An arginine on a helix of the target, a bacterial hemerythrin-like domain-containing protein, was the most distinctive residue of this site: in the starting model, a 94-residue minibinder met it with phenylalanine rings and a hydrogen bond from its own backbone. The structures and binding effects described here all came from computation, and none was measured.

Target sequence: MNIFEALRISHVTQRALADNLILTQGDTAERASIFRSLRLELAAHAAAEERFFYVPLIAHDITQQPSRHGIAEHHQMDKLVEALQATDPRSPAWLAAARALHHKIHHHLEDEERSVFQLAGKVLGEDEKLSLARDYEGEFVTQRLKD

Starting binder: MRRPVELLVQAFDADTGEPLTEPERLRVRDSRELLRALRRVIREVRRRFPGEEFFLGVKPPRASAASELPWTVFTLDGIKVYVSAPRSLGLRIR

Backbone model:
């Protein structure tokens, strides 16, 4: 398994959780449960991806700016998570905040898979792709244990 | 070691990832000197751009050399710092 395949596993989970989040119908227990799962997945993925995908890519001219942009998008998602956390799950505003987070997640993942992965594939060696995947997975597990 | 390591440090807008500052050259011999220099840079960026959220990138002057160095990310004075630098500097994750 290379780094792109490892990242896509989390991307599938993120999309599924984000989609389910906006399909809730006012059940605050279900909203809280899905949001907790999504928040934990996002945090673990972002920490591991920044360390074992974006930082190595910052070293290369063609991937430096896309990596900085990806880091910035993680920051924007953190703000949206905080906004959703601060919103009463019974309030009509909750769904609007959830939709903003959903939109940002899908946009980020689509942009990354469409363009950033292809650029990264040009600068990362084959053995490096394998070692980064192992390191990413190890860091992801470490981050999930912090909850 | 006694021989200084040359690094570039630059601040980037946290919301956009765009450069907030020009790259600055640092010459440091160990992690203590590096962290001191980074704290100075953080203070200067906060002074010049009050209220702006940012992160720091730290790397050798040549990008190809950076890809072969160990890398890490840590928080210093509330700022995320993304570093590619020689192991001899002894940086640790915080």
């Amino acid at each position: 398994m290379n780094i792109f395949e490892a990242l896509r596993i989390s991307h599938v989970t993120q999309r599924a959780l984000a989609d389910n989040l906006i399909l809730t119908q006012g059940d605050t227990a279900e909203r809280a449960s899905i949001f907790r799962s999504l928040r934990l997945e996002l945090a673990a993925h972002a920490a591991a991806e920044e360390r074992f995908f974006y930082v190595p890519l910052i070293a290369h001219d063609i991937t430096q700016q896309p990596s900085r942009h990806g880091i910035a998008e993680h920051h924007q998602m953190d703000k949206l998570v905080e906004a959703l956390q601060a919103t009463d799950p019974r309030s009509p505003a909750w769904l609007a905040a959830a939709r903003a987070l959903h939109h940002k997640i899908h946009h980020h993942l689509e942009d990354e898979e469409r363009s950033v992965f292809q650029l990264a594939g040009k600068v990362l060696g084959e053995d490096e792709k394998l070692s980064l995947a192992r390191d990413y997975e190890g860091e992801f597990v470490t981050q999930r244990l912090k909850d | 070691m006694r021989r200084p390591v040359e690094l570039l440090v630059q601040a980037f807008d946290a919301d956009t990832g765009e450069p907030l500052t020009e790259p600055e050259r640092l010459r440091v011999r160990d992690s203590r000197e590096l962290l001191r220099a980074l704290r100075r840079v953080i203070r200067e960026v906060r002074r010049r751009f009050p209220g702006e959220e940012f992160f720091l990138g730290v790397k050798p002057p040549r990008a190809s050399a950076a890809s072969e160095l160990p890398w890490t990310v840590f928080t210093l004075d509330g700022i995320k710092v993304y570093v590619s630098a020689p192991r001899s500097l002894g940086l640790r994750i915080r």

That arginine was Arg68. Binder Phe12 and Phe55 lay against it, and Gly17 supplied the hydrogen bond. To one side, binder Asp15 and Glu53 formed salt bridges with target Lys79. To the other, binder Tyr82 and Lys80 engaged target Glu50, while binder Trp71 covered a hydrophobic patch made of target Phe52, Val55, Pro56 and Leu132.

The A65P substitution enhanced predicted affinity for the target. Neither alanine nor proline made a steady target contact from this binder loop, so the contacts did not explain the gain. Proline restricts the backbone and may have steadied the loop in a useful shape. The swap was carried forward.

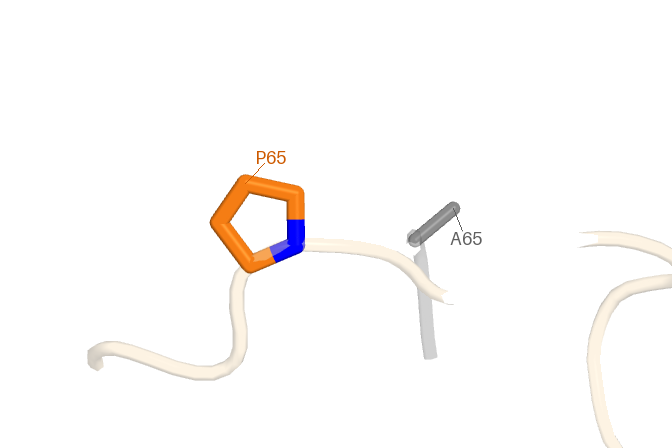
A65P, with the old binder laid onto the new pose and no target residue near enough to draw; close-ups show the old side chain in gray, the new in orange and target residues in blue. These views use one predicted model apiece and draw its polar contacts as dashes; the text follows the consensus of the predictions, so the two can differ.

According to the prediction, T16W+F55Y made the binder far worse at holding the target than the best design so far. In its loop, Trp16 only grazed target His69 and Ala72, as threonine had, along with Gln76. On strand 3, Tyr55 stayed against target Ile71 but traded phenylalanine's packing on Arg68 for a hydrogen bond to that residue's backbone. Accommodating the hydroxyl may have pulled the ring off the arginine, though the bulky tryptophan could also have been responsible. Both swaps were dropped.

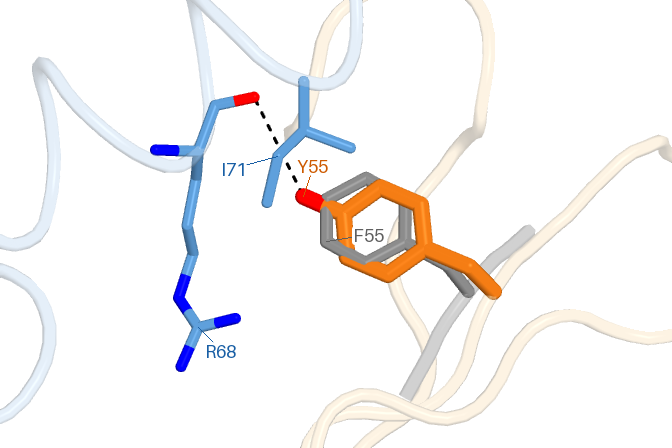
F55Y beside target Arg68 and Ile71.

Y82W seemed to diminish affinity in the model. On strand 5, tyrosine had hydrogen-bonded to target Glu50 and nestled against Glu50, Val55 and Ile71. Tryptophan kept Val55 and reached Ile58 but lost the others, and a new backbone hydrogen bond from binder Arg94 to target Arg51 did not compensate. The larger indole probably could not sit where a single ring had fitted, and Tyr82 stayed.

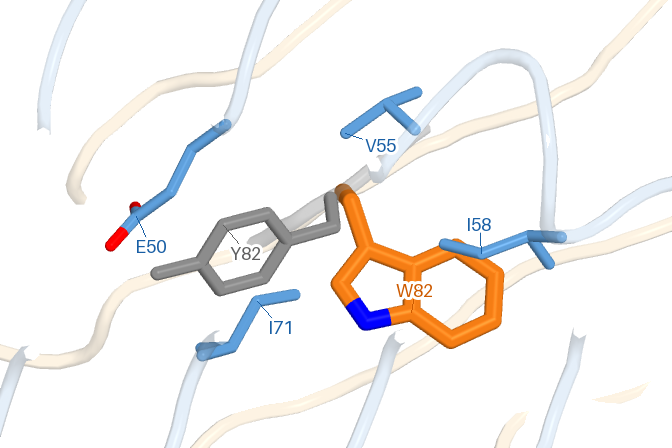
Y82W among target Glu50, Val55, Ile58 and Ile71.

A63F brought essentially no change in predicted binding. The loop alanine had scarcely reached target Ala59, whereas phenylalanine rested on both Ala59 and His60. Extra contact from a loop need not pay, perhaps because the ring remains partly exposed or costs something to hold still. The swap was not kept.

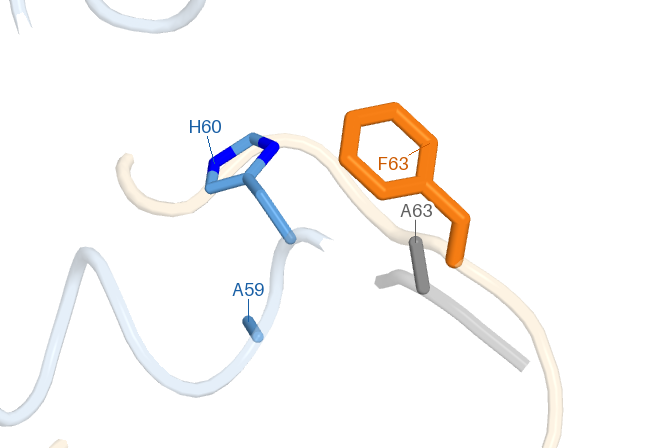
A63F beside target Ala59 and His60.

The A66S substitution was about neutral with respect to computed affinity. In the best design so far, this loop alanine just brushed target Glu128, and serine turned that into a hydrogen bond. A hydroxyl and a carboxylate are both well satisfied by water, so pairing them may have offered little net gain. Alanine was retained.

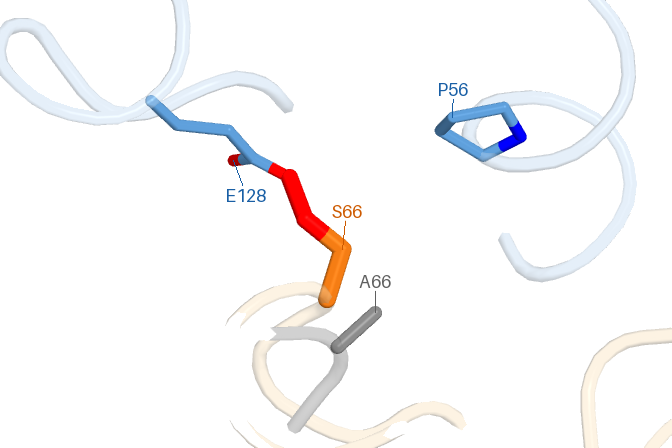
A66S with target Pro56 and Glu128.

W71K+T72H made the binder better at holding the target, according to the prediction. In the model containing Pro65, Trp71 on strand 4 had covered only target Val55 and Pro56, less than at the start. Lys71 reached Phe52 and Leu132 as well, and its backbone hydrogen-bonded to target Arg51. Lysine's methylene chain can serve as a flexible hydrophobic surface, which may have suited this patch. His72 only skimmed target Arg51 and Val55, much as threonine had skimmed Val55. Elsewhere, binder Pro19 settled against target Arg68, and binder Lys59 against target Ile58. Neither swap was tested alone, so the credit belonged to the pair, and both joined A65P.

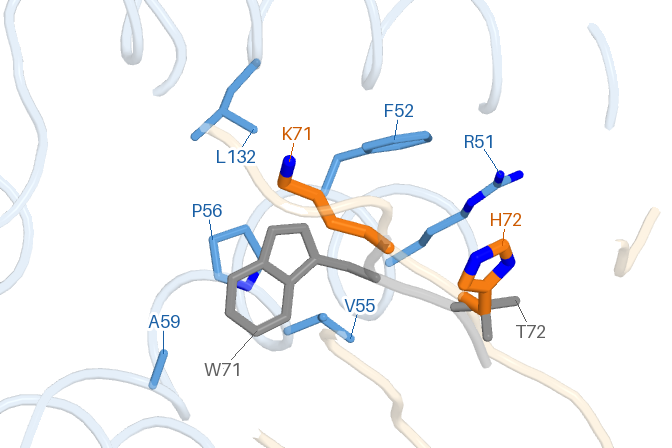
W71K+T72H with target Arg51, Phe52, Val55, Pro56, Ala59 and Leu132.

A14T+R94D appeared to leave modelled affinity intact. Thr14 leaned on target His75 just as alanine had. Binder Arg94, also in a loop, had sat near the like charge of target Lys146, while aspartate made no lasting contact. Among other shifts, binder Asp15 gained a hydrogen bond to target His75, but binder Glu53 lost its salt bridge to Lys79. These changes may have cancelled or each mattered little, and the pair was set aside.

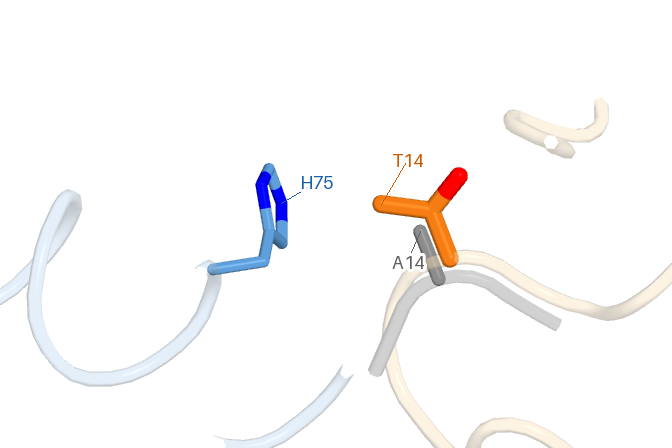
A14T beside target His75.

S84A gave no real change in expected binding. Serine and alanine alike made only glancing contact with target Val55 from strand 5, which suggested that the hydroxyl was doing little for the interface. Ser84 remained.

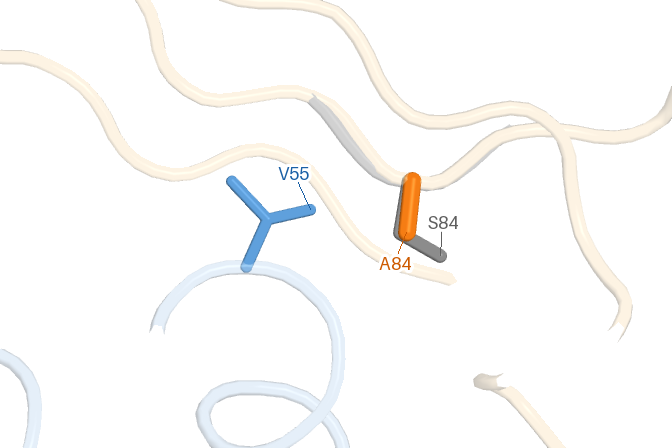
S84A beside target Val55.

The V9A substitution was also close to neutral for predicted affinity. This position on strand 1 had no consistent contact with the target before or after. Trimming a valine from a strand can cost folding stability, a separate question that this comparison did not settle. Valine was kept.

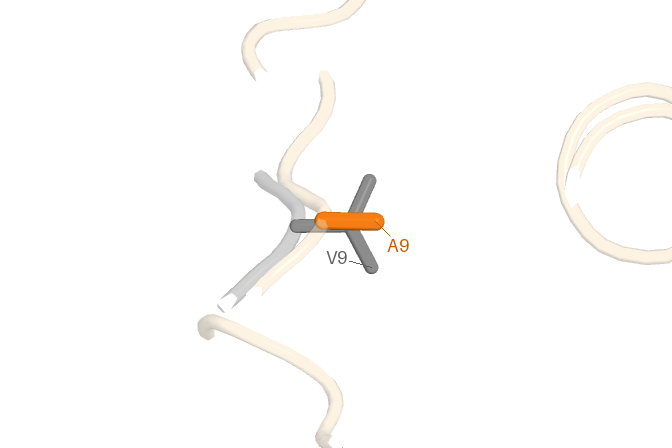
V9A, with no target residue close enough to draw.

By the prediction, P70S left the binder better able to hold the target. Neither residue at this strand 4 position touched the target steadily, but the backbone of binder Ser64 gained a hydrogen bond to target His60. Proline lacks an amide hydrogen and often fits a strand poorly, so serine may have let the strand and the preceding loop settle differently. The benefit looked indirect, and this variant became the best design so far.

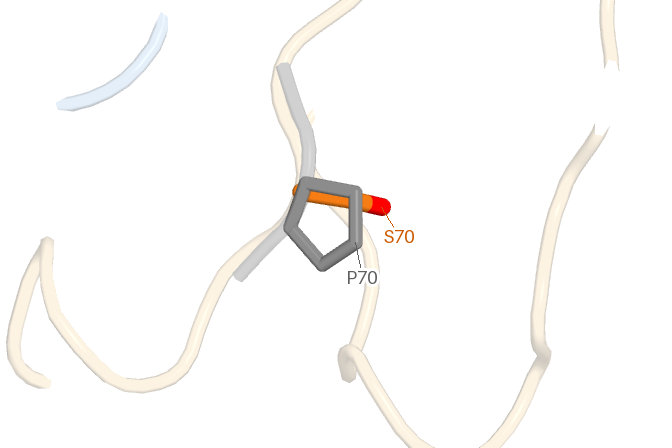
P70S, with no target residue within drawing distance.

Y82F seemed to preserve computed affinity. Phenylalanine gave up the hydrogen bond to target Glu50 but kept the ring against Glu50, Val55 and Ile71. Binder Val73 also came against Glu50, while the backbones of binder Ser64 and Ser67 lost their bonds to target His60 and Glu128. Read alongside Y82W, this suggested that the fit of the ring mattered more than the hydroxyl. With nothing gained, tyrosine stayed.

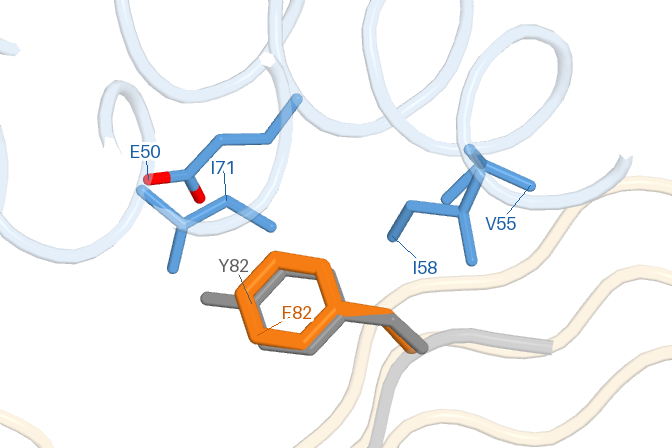
Y82F among target Glu50, Val55, Ile58 and Ile71.

K71M produced no appreciable change in predicted binding. Methionine covered the same target residues, Phe52, Val55, Pro56 and Leu132, and kept the backbone hydrogen bond to Arg51, so lysine's charge appeared dispensable. The nearby binder loop exchanged the hydrogen bonds of Ser64 and Ser67 for packing of Ala63 on target His60 and Ala66 on Glu128. Lysine was retained.

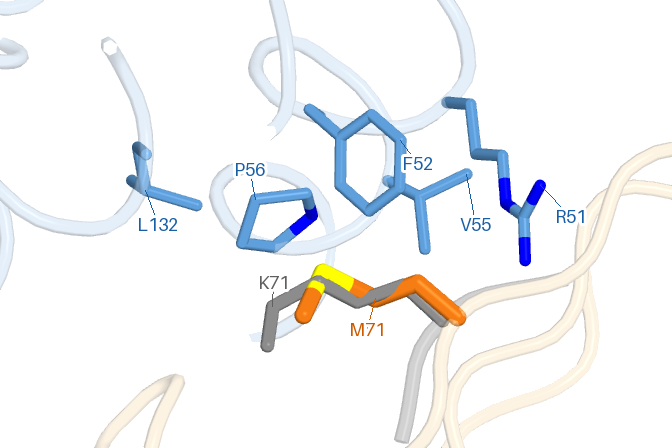
K71M with target Arg51, Phe52, Val55, Pro56 and Leu132.

The S64P+Y82F substitutions were together about neutral for modelled affinity. Pro64 lost the backbone hydrogen bond to target His60, and Phe82 again kept tyrosine's packing without its bond to Glu50. Binder Ser67 lost its hydrogen bond to target Glu128, while binder Ala63 moved against Ala59 and His60, and Ala66 against Glu128. The Ser64 bond therefore looked replaceable, and a doubtful explanation by itself for the benefit of P70S. Neither swap was adopted.

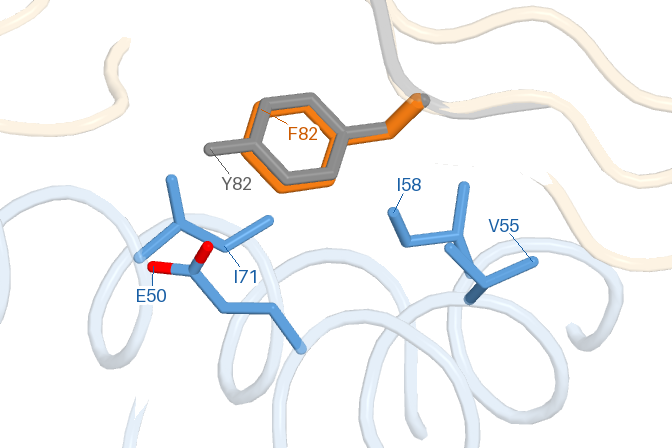
Y82F in the paired variant, with target Glu50, Val55, Ile58 and Ile71.

According to the prediction, A66P made the binder no better or worse at holding the target. Alanine's backbone had by now formed a hydrogen bond to target Glu128, and proline, which cannot donate one, lay against Pro56 and Glu128 instead. The backbone bonds from binder Ser64 and Ser67 also went, as did the contact between binder Lys59 and target Ile58. The new packing may have offset those losses, but the swap was not carried forward.

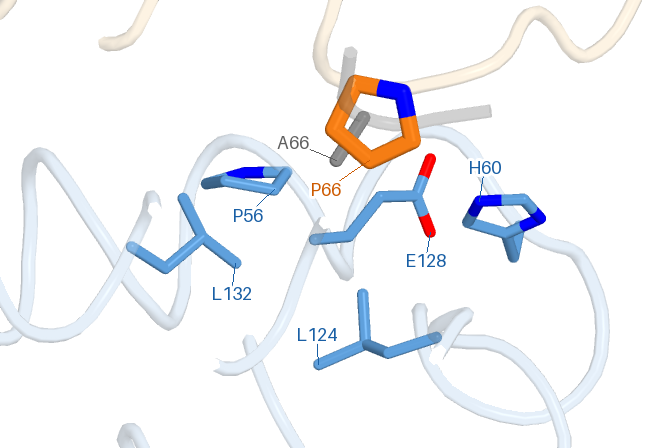
A66P with target Pro56, His60, Leu124, Glu128 and Leu132.

A63L seemed to leave predicted affinity where it was. Leucine rested on target Ala59 and His60, which alanine had only brushed. Binder Ser64, Ala66 and Ser67 lost their backbone hydrogen bonds to the target, although Ala66 gained packing against Glu128. As with phenylalanine at position 63, a larger hydrophobic side chain bought contact without an evident advantage, and alanine stayed.

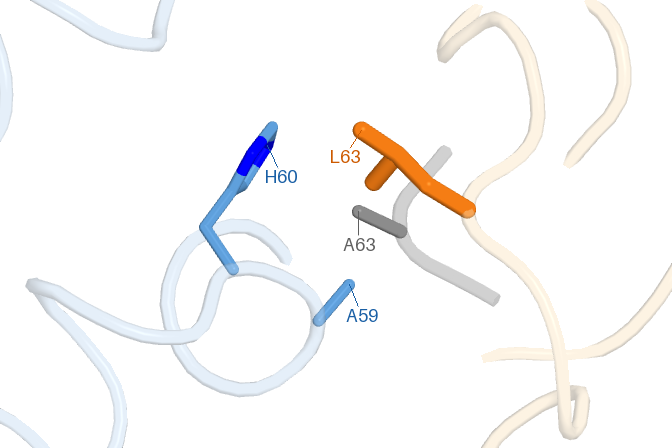
A63L beside target Ala59 and His60.

P65D+K71F yielded much the same computed binding as the best design so far. Pro65 had lightly touched target His60 and Glu128, whereas aspartate had no steady partner, and the loop again lost its backbone hydrogen bonds to those residues. Phe71 kept the backbone bond to target Arg51 and covered Phe52, Val55 and Pro56, but not Leu132. The patch apparently accepted an aromatic ring too, though opposing effects of the swaps could not be excluded. Neither was kept.

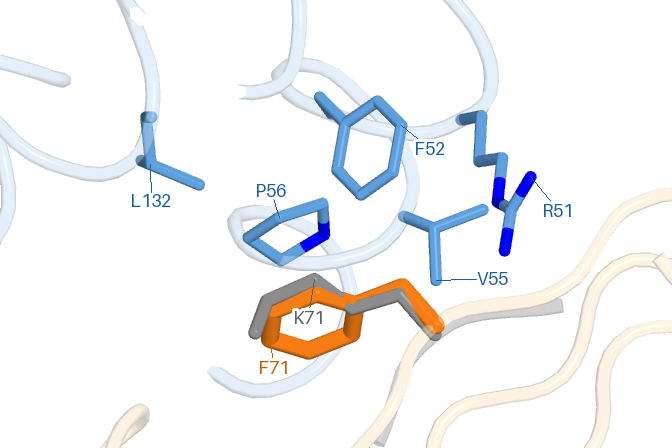
K71F with target Arg51, Phe52, Val55, Pro56 and Leu132.

The best design overall carried A65P+P70S+W71K+T72H. It ranked far above the start in predicted binding, and its interface was modelled with confidence.

Final binder: MRRPVELLVQAFDADTGEPLTEPERLRVRDSRELLRALRRVIREVRRRFPGEEFFLGVKPPRASPASELSKHVFTLDGIKVYVSAPRSLGLRIR

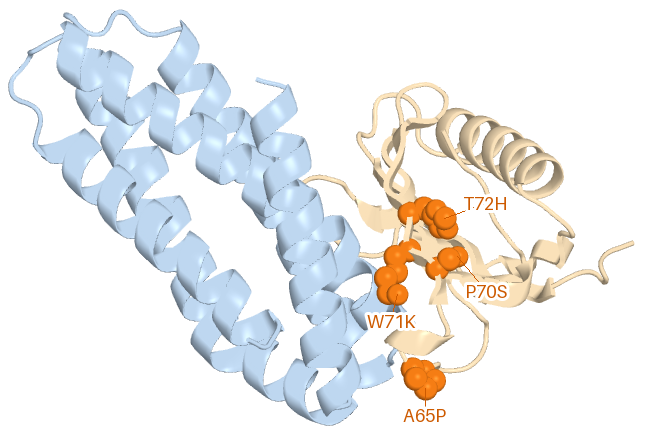
The whole final complex, with the target in pale blue, the binder in pale orange and the side chains that differ from the start as orange spheres.

Taken together, the predictions favored a binder whose strands laid suitably sized side chains against the target's helices. Binder position 82 did best with a single aromatic ring over target Glu50, Val55 and Ile71, with tyrosine and phenylalanine about equal and tryptophan worse. Position 71 suited a side chain with enough nonpolar surface for the patch around target Phe52, Val55 and Pro56. Lysine and methionine both served beside His72, as did phenylalanine in a paired swap. Binder Phe12 and Phe55 covered target Arg68, and tyrosine at 55 together with tryptophan at 16 was the combination most clearly to avoid.

Around that core, the favored design kept binder Asp15 and Glu53 opposite target Lys79, and binder Lys80 opposite target Glu50, although none of these was itself varied. The predictions also favored proline at 65 over alanine and serine at 70 over proline, probably for their effects on backbone shape. They gave no reward for added bulk at 63 or a new side-chain hydrogen bond at 66, where small residues were enough.